The binder covered a surface made mostly of β-strand, where two neighbouring stretches near the target's C-terminus offered backbone hydrogen bonds among a mix of charged and hydrophobic side chains. The target was a carboxypeptidase regulatory-like domain-containing protein from a Gemmatimonadota bacterium, possibly just one domain of it, and the binder was a 114-residue nanobody. Structures and outcomes here were computed, not measured, so every binding effect is a prediction.

Target sequence: MRRLASGLAVAAIVALSACDSGPRGPGTITAFAAGPSVAGVVLEVQGAGIQSFTARGSSRVYSAAVEGPAATHRVVIITPDPGEMVVDIAVDDLGMEDPAIRVVSAANGANEAIARSNVTVRLER

Starting nanobody: QVQLVESGGGLVQVGGSLRLSCVVSGSIISFDRMGWYRQAPGKRREMVADIDGLGEAEYAGSVKGRFTISRDNAKKTSYLQMNNVKPEDTGVYYCRLPYGDGYWGQGTQVTVSS

Predicted structure:
Amino acid sequence: MRRLASGLAVAAIVALSACDSGPRGPGTITAFAAGPSVAGVVLEVQGAGIQSFTARGSSRVYSAAVEGPAATHRVVIITPDPGEMVVDIAVDDLGMEDPAIRVVSAANGANEAIARSNVTVRLER
Amino acid sequence: QVQLVESGGGLVQVGGSLRLSCVVSGSIISFDRMGWYRQAPGKRREMVADIDGLGEAEYAGSVKGRFTISRDNAKKTSYLQMNNVKPEDTGVYYCRLPYGDGYWGQGTQVTVSS
């Protein structure tokens, strides 16, 4: 009886600890968007197995799948604090080909366009 | 902790061809845009070509039709194929992740001999 209750807790702990052990299986790829005074970016992110987008800090993220032959998501990131925006991308399998990414548009805190040539978006593990 | 390393520069005859490479190393696994810039002695550094993560390219007017930018996302590498080179193509070629103070490579010299 005591062992059954402890066994359930131990099983849960073991399951949790097995989630992040390697370069395969479910995991997180982090996107960093930056540019002079950038407060908003629209991205296209192409990749199989993308599950969700989660903004860090005070940033907010909105996403929608785009209909078509490629597995593409349109992603909008907004921050009240100009500077680098950070978004975690949950993927089914870190062993799959890394997503391709493009900046569609960007704006500063006054909603004035920022040239795409001045905006960086990169992915890191 | 990102580094960009150019290679493939050298001496090339007018009308000849040369291929430059830029390898991105460090923590970046994918990135939106890569650019090639060049600087001739006494001149400002200028954009030559630029390519986004989905393969859309842009070129300076002076190289359009002669140069081709490409990328291999799996190798984190950008290529600049320089065909039909002219004396005015002489300069130091830099690859760049085109952001503010950004990431620049060290440069590779291209010299077009007449």

Numbering runs sequentially along each chain, not by an antibody scheme. At the start, the binder's CDR1 lay along target residues 121–125, with backbone hydrogen bonds to V121 and L123. CDR2 met target A100, I101 and R102, and CDR3 reached target T120 and V121. Each variant was made from, and compared with, the best design so far, called the working design. All swaps were in the binder.

## Variant 1: R33H/Y99N

With R33H/Y99N, the binder was predicted to grip the target less well. In CDR1, R33 had sat near the like-charged target R116, which histidine only grazed. In CDR3, Y99 had rested on target T120 and hydrogen-bonded to the V121 backbone, whereas the shorter asparagine merely brushed T120 and R122. Losing the tyrosine may have outweighed any relief from repulsion, though the swaps were not separated.

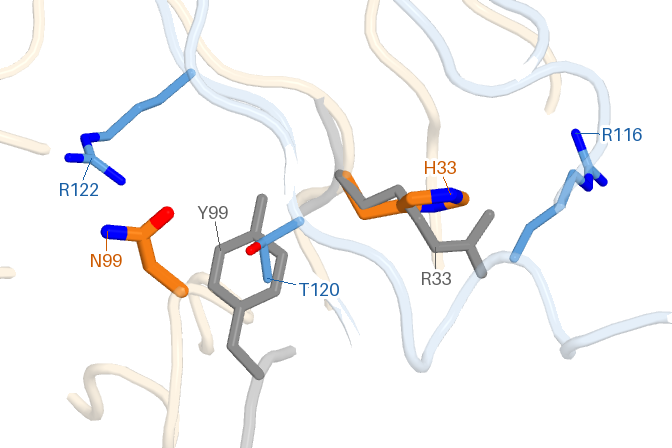
Y99N and R33H near target R116, T120 and R122, with the old binder laid onto the new pose, old side chains gray, new ones orange and target residues blue. Dashes in these pictures mark polar contacts in a single prediction; some don't hold up in repeat predictions, and the text doesn't count them.

## Variant 2: I29V/D52T

Our model estimated that I29V/D52T boosted binding. The smaller valine in CDR1 kept its contacts with target D98, L123 and R125, including the L123 backbone bond, but let go of target I29 and E124. In CDR2, threonine gave up the salt bridge from D52 to target R102. Binder S27 gained a backbone bond with target R125, so CDR1 may have settled better along the strand, but the contacts did not clearly explain the gain. This became the working design.

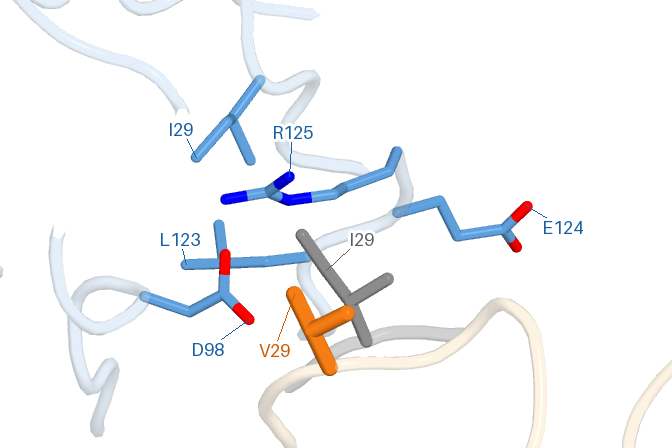
I29V beside target I29, D98, L123, E124 and R125.

## Variant 3: S30F/D32E

Two CDR1 changes came next, S30F/D32E, and the predicted outcome was a steep decline in binding, with no reliable pose. S30 had hydrogen-bonded to the backbones of target I101 and L123. D32 had nestled against target R102, V103 and V121, bonding to the backbones of both valines. These small residues bridged the two strands, where a phenyl ring or a longer acid may not have fitted.

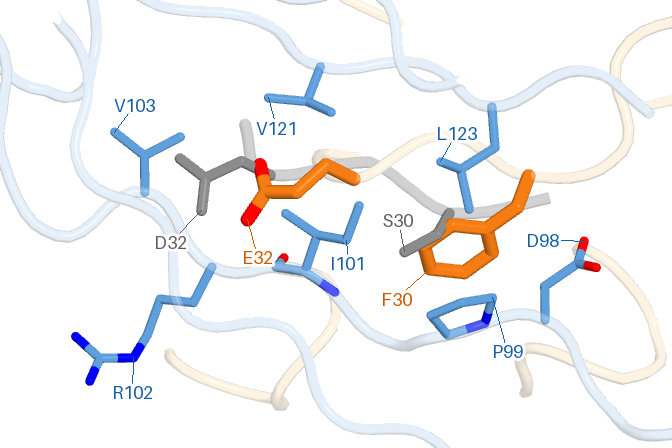
S30F and D32E with target D98, P99, I101, R102, V103, V121 and L123.

## Variant 4: F31P/R33A

For F31P/R33A, the computed call was much weaker binding than the working design, and the placement became uncertain. F31 had only grazed target I101, V121 and R122, while R33 now leaned on target S117. Proline lacks a backbone NH and restricts the chain, so it could have distorted CDR1. Trimming the arginine was an equally plausible cause.

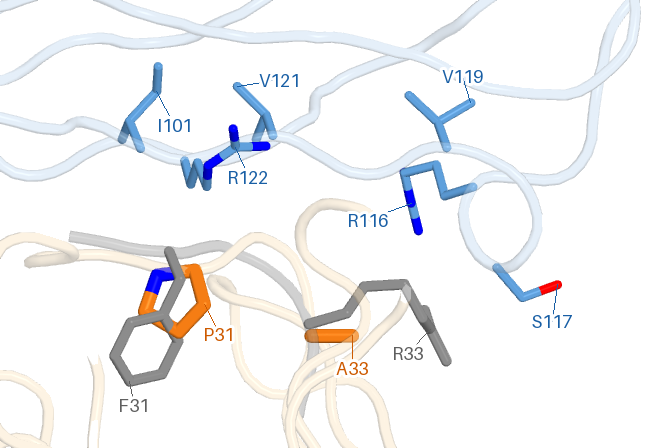
F31P and R33A laid onto the earlier design's pose, near target I101, R116, S117, V119, V121 and R122.

## Variant 5: R33N

With R33N alone, the binder was expected to hold the target far more weakly, and no dependable pose emerged. The arginine's modest contact with S117, on a target helix, hardly explained so large an effect. It may also have supported the binder's own loops in a way the short, neutral asparagine could not.

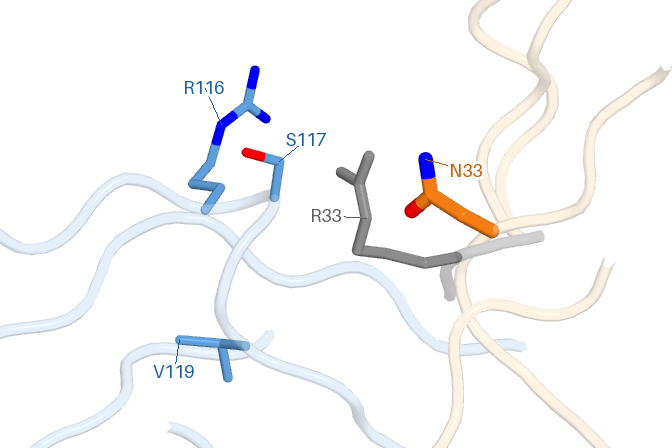
R33N near target R116, S117 and V119.

## Variant 6: D32Y/R33D

Our model estimated that D32Y/R33D sharply diminished binding, leaving the pose unresolved. Tyrosine put a bulky ring where aspartate had tucked against target R102, V103 and V121. An acid at 33 might have seemed a good partner for nearby target R116, but it meant removing an arginine that had already proved sensitive. Either swap could have been responsible.

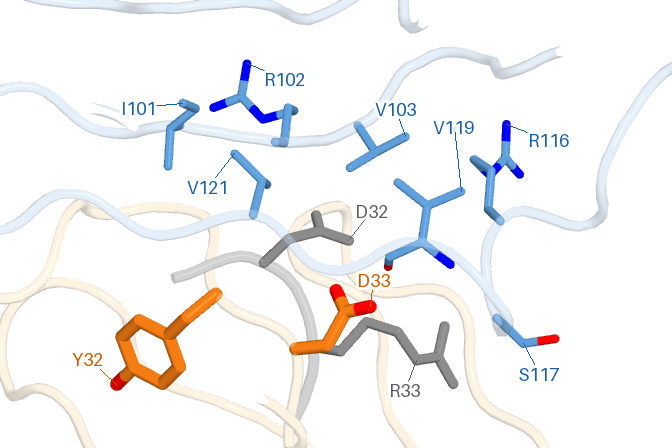
D32Y and R33D laid onto the earlier design's pose, near target I101, R102, V103, R116, S117, V119 and V121.

## Variant 7: V29L/D32P

The binder next received V29L/D32P, and predicted binding fell steeply, again without a trustworthy pose. V29 and D32 had paired with the backbones of target L123 and V121, respectively. Leucine lacks the β-branching that suits an extended strand, and proline removes both the acid and a backbone NH. Together they probably disrupted the pairing.

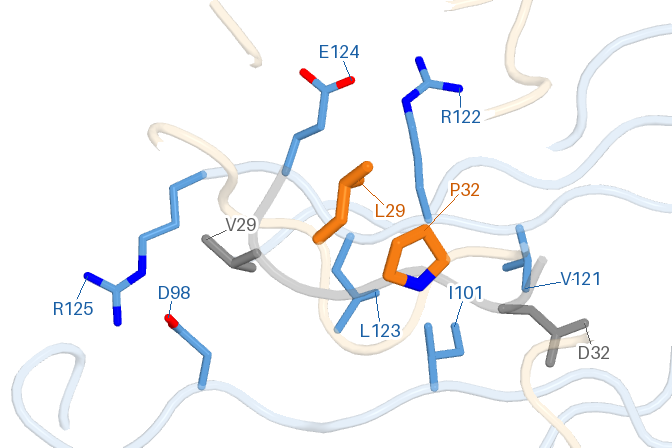
V29L and D32P laid onto the earlier design's pose, near target D98, I101 and V121 through R125.

## Variant 8: R33V/E58Q

The call on R33V/E58Q was weaker predicted binding. R33 had rested on target S117, which E58 in CDR2 barely reached. The binder now adopted a different pose, with V33 against target Y62 and I78, and Q58 against Y62. The valine had found hydrophobic partners, but that did not amount to a better interface.

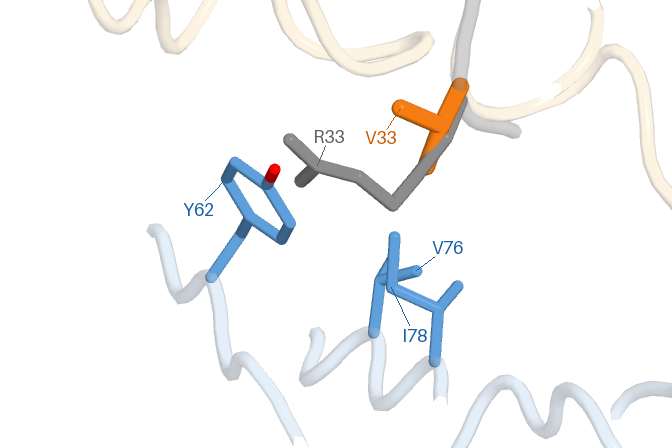
R33V near target Y62, V76 and I78, with the old binder laid onto the new pose.

## Variant 9: S30G

With S30G, the binder was predicted to grip the target better. Glycine kept the backbone bond to target L123 while shedding serine's packing there and its bond to the target I101 backbone. Binder D32 also stopped packing on target V121. A gain despite these losses suggested a tight spot where backbone fit mattered more than a side chain, consistent with the earlier S30F/D32E result. The swap joined I29V/D52T in the working design.

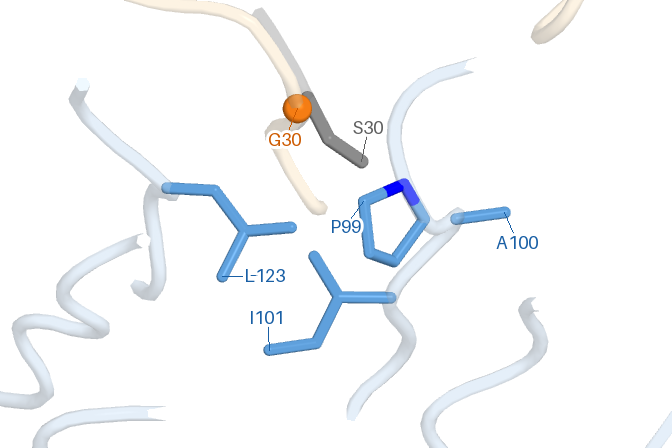
S30G beside target P99, A100, I101 and L123.

## Variant 10: R33S/P98I

Our model estimated that R33S/P98I greatly diminished binding. Serine lost the arginine's contact with target S117. In CDR3, P98 had sat against target T120, whereas isoleucine only skimmed S117. CDR2 gained contacts with target A100 and R102, but binder K76 lost a salt bridge to target D98. Removing both the arginine and a rigid proline may have shifted the loops.

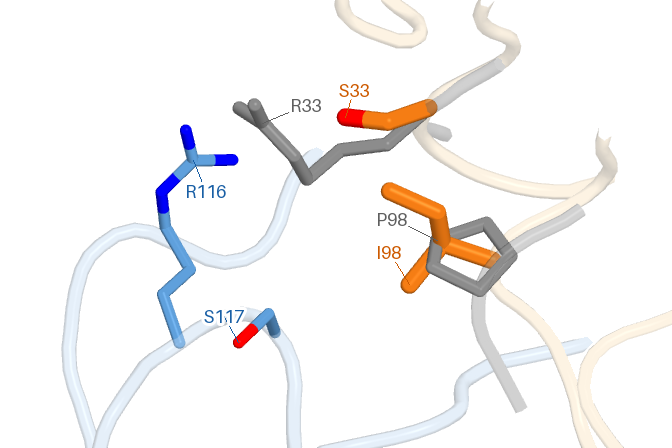
P98I and R33S near target R116 and S117, with the old binder laid onto the new pose.

## Variant 11: F31L/E56D

The next change was F31L/E56D, and the modelled outcome was a decline in binding. Leucine packed on target R122, which F31 had only grazed. Shortening the CDR2 acid moved its salt bridge from target R116 to R102. Binder D32 lost its bond to the target V103 backbone while gaining one to V121, and K76 parted from target D98. These trades gave no clear explanation.

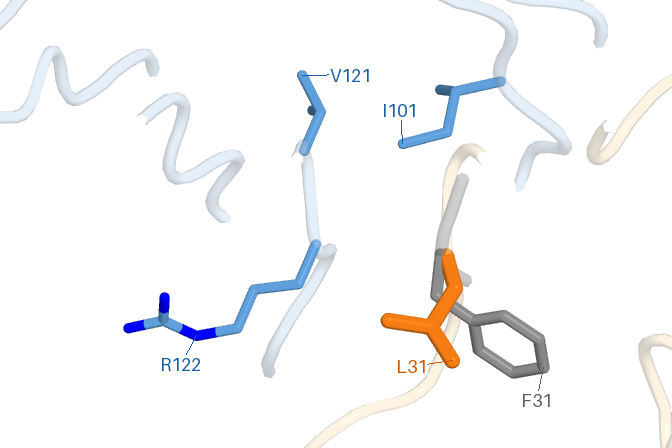
F31L near target I101, V121 and R122.

## Variant 12: I28R

For I28R, the predicted call was far weaker binding than the working design. In CDR1, I28 had lain against target R122 and E124. The arginine instead packed on target R125 and paired with its backbone, while binder V29 lost its hold on target D98 and L123, backbone bond included. A positive charge beside R122 may have pushed the loop out of register.

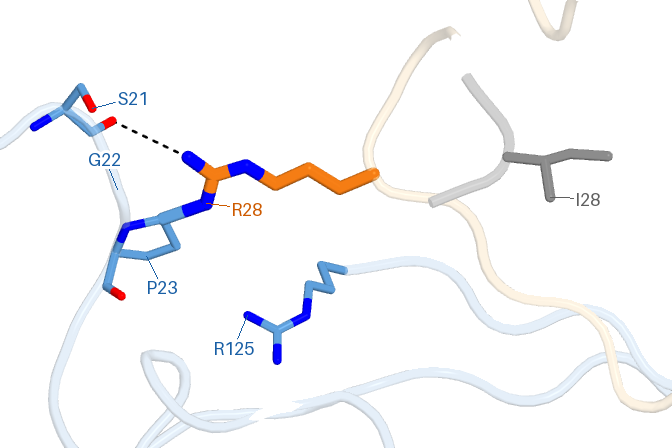
I28R near target S21, G22, P23 and R125, with the old binder laid onto the new pose.

## Variant 13: S27D/R33M

With S27D/R33M, the binder's computed grip on the target worsened. In CDR1, S27 had paired with the target R125 backbone, but aspartate only brushed the like-charged target E124. Methionine, although long, made no lasting contact in place of the arginine's with target S117. Extra CDR2 packing on target A100, I101 and R102 evidently did not compensate.

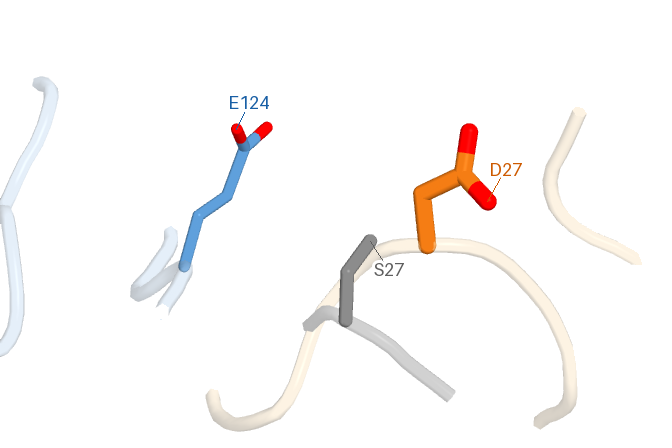
S27D near target E124.

## Variant 14: G53S/Y99G

Our model estimated that G53S/Y99G diminished binding. In CDR2, G53 had barely reached target R102, and serine added a hydrogen bond to the target I101 backbone. Glycine at 99, however, gave up the tyrosine's packing across target T120, V121 and R122 and its bond to the V121 backbone. As with Y99N, losing the ring was a likely cause, though not an isolated one.

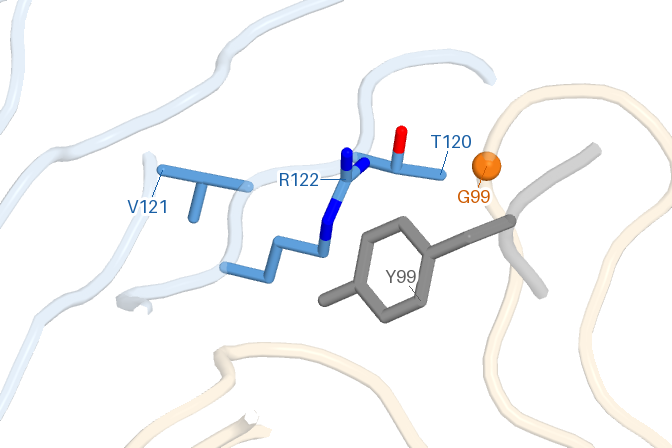
Y99G near target T120, V121 and R122.

## Variant 15: V29I/F31A

CDR1 was changed by V29I/F31A, and the expected outcome was a decline in binding. The restored isoleucine regained target I29 and E124, while alanine, like F31, barely met the target. Binder D32 exchanged its bond to the target V103 backbone for one to V121, and E56 lost its salt bridge to target R116. Valine may simply have fitted better, or the phenylalanine may have braced the loop from within.

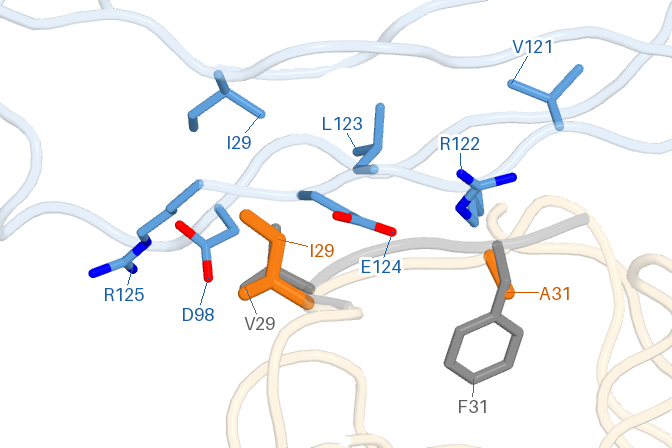
V29I and F31A with target I29, D98 and V121 through R125.

## Variant 16: I28W/T52D

The call on I28W/T52D was improved predicted binding. Tryptophan lay on target R122 and E124, as isoleucine had, but offered a broad ring of the kind that stacks well on arginine. The returning D52 restored the salt bridge to target R102 that threonine lacked, and binder L54 gained packing on target A100 and I101. The salt bridges from E56 to target R116 and from K76 to target D98 were lost. Either swap could have driven the gain, and both were kept.

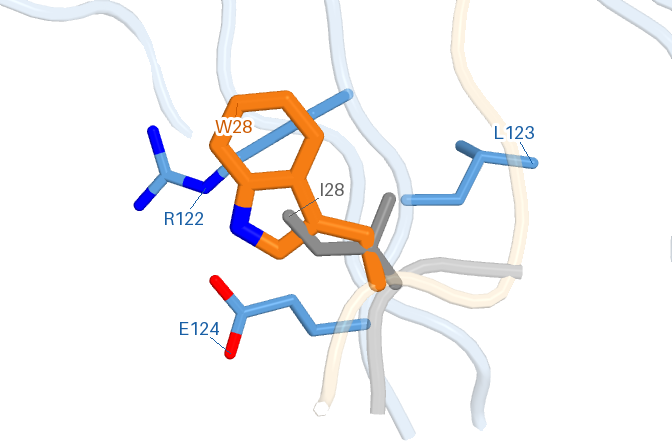
I28W beside target R122, L123 and E124.

## What the predictions favor

That last variant was the best overall, with a confidently modelled interface and far better predicted binding than the start. Because position 52 had returned to aspartate, its net changes were I28W/I29V/S30G.

Final nanobody: QVQLVESGGGLVQVGGSLRLSCVVSGSWVGFDRMGWYRQAPGKRREMVADIDGLGEAEYAGSVKGRFTISRDNAKKTSYLQMNNVKPEDTGVYYCRLPYGDGYWGQGTQVTVSS

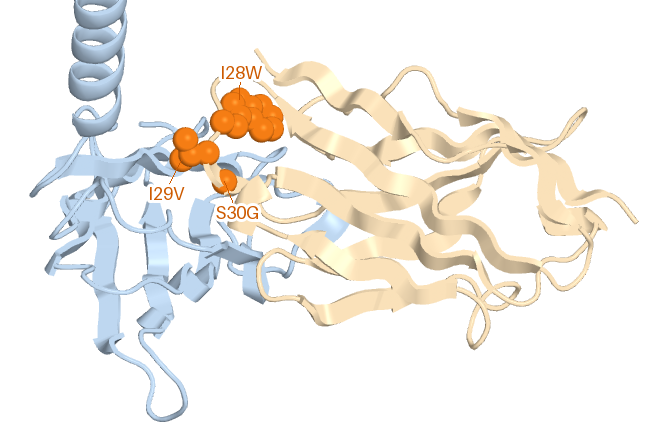
The whole final complex, with the target pale blue, the binder pale orange and side chains that differ from the start shown as orange spheres.

The predictions favor a CDR1 that pairs closely with the target's C-terminal strand, through backbone bonds from binder positions 29 and 30 to L123 and from 32 to V121. That suggests a large aromatic at 28 over target R122 and E124, a compact β-branched residue at 29, glycine at 30 and a short acid at 32. Of these choices, only the glycine was shown to help on its own.

Around that core, the final model placed acids at binder 52 and 56 against target R102, though the one at 52 was not essential. A leucine at 54 covered target A100 through R102, and a tyrosine at 99 covered target T120 and R122. The predictions also favor keeping binder F31 and especially R33 despite their sparse contacts, since every variant that replaced either fared worse.

The clearest things to avoid are arginine at 28 and the loss of arginine at 33. Paired swaps also argue against bulk at 30 or 32, proline at 31 or 32, and a small residue at 99.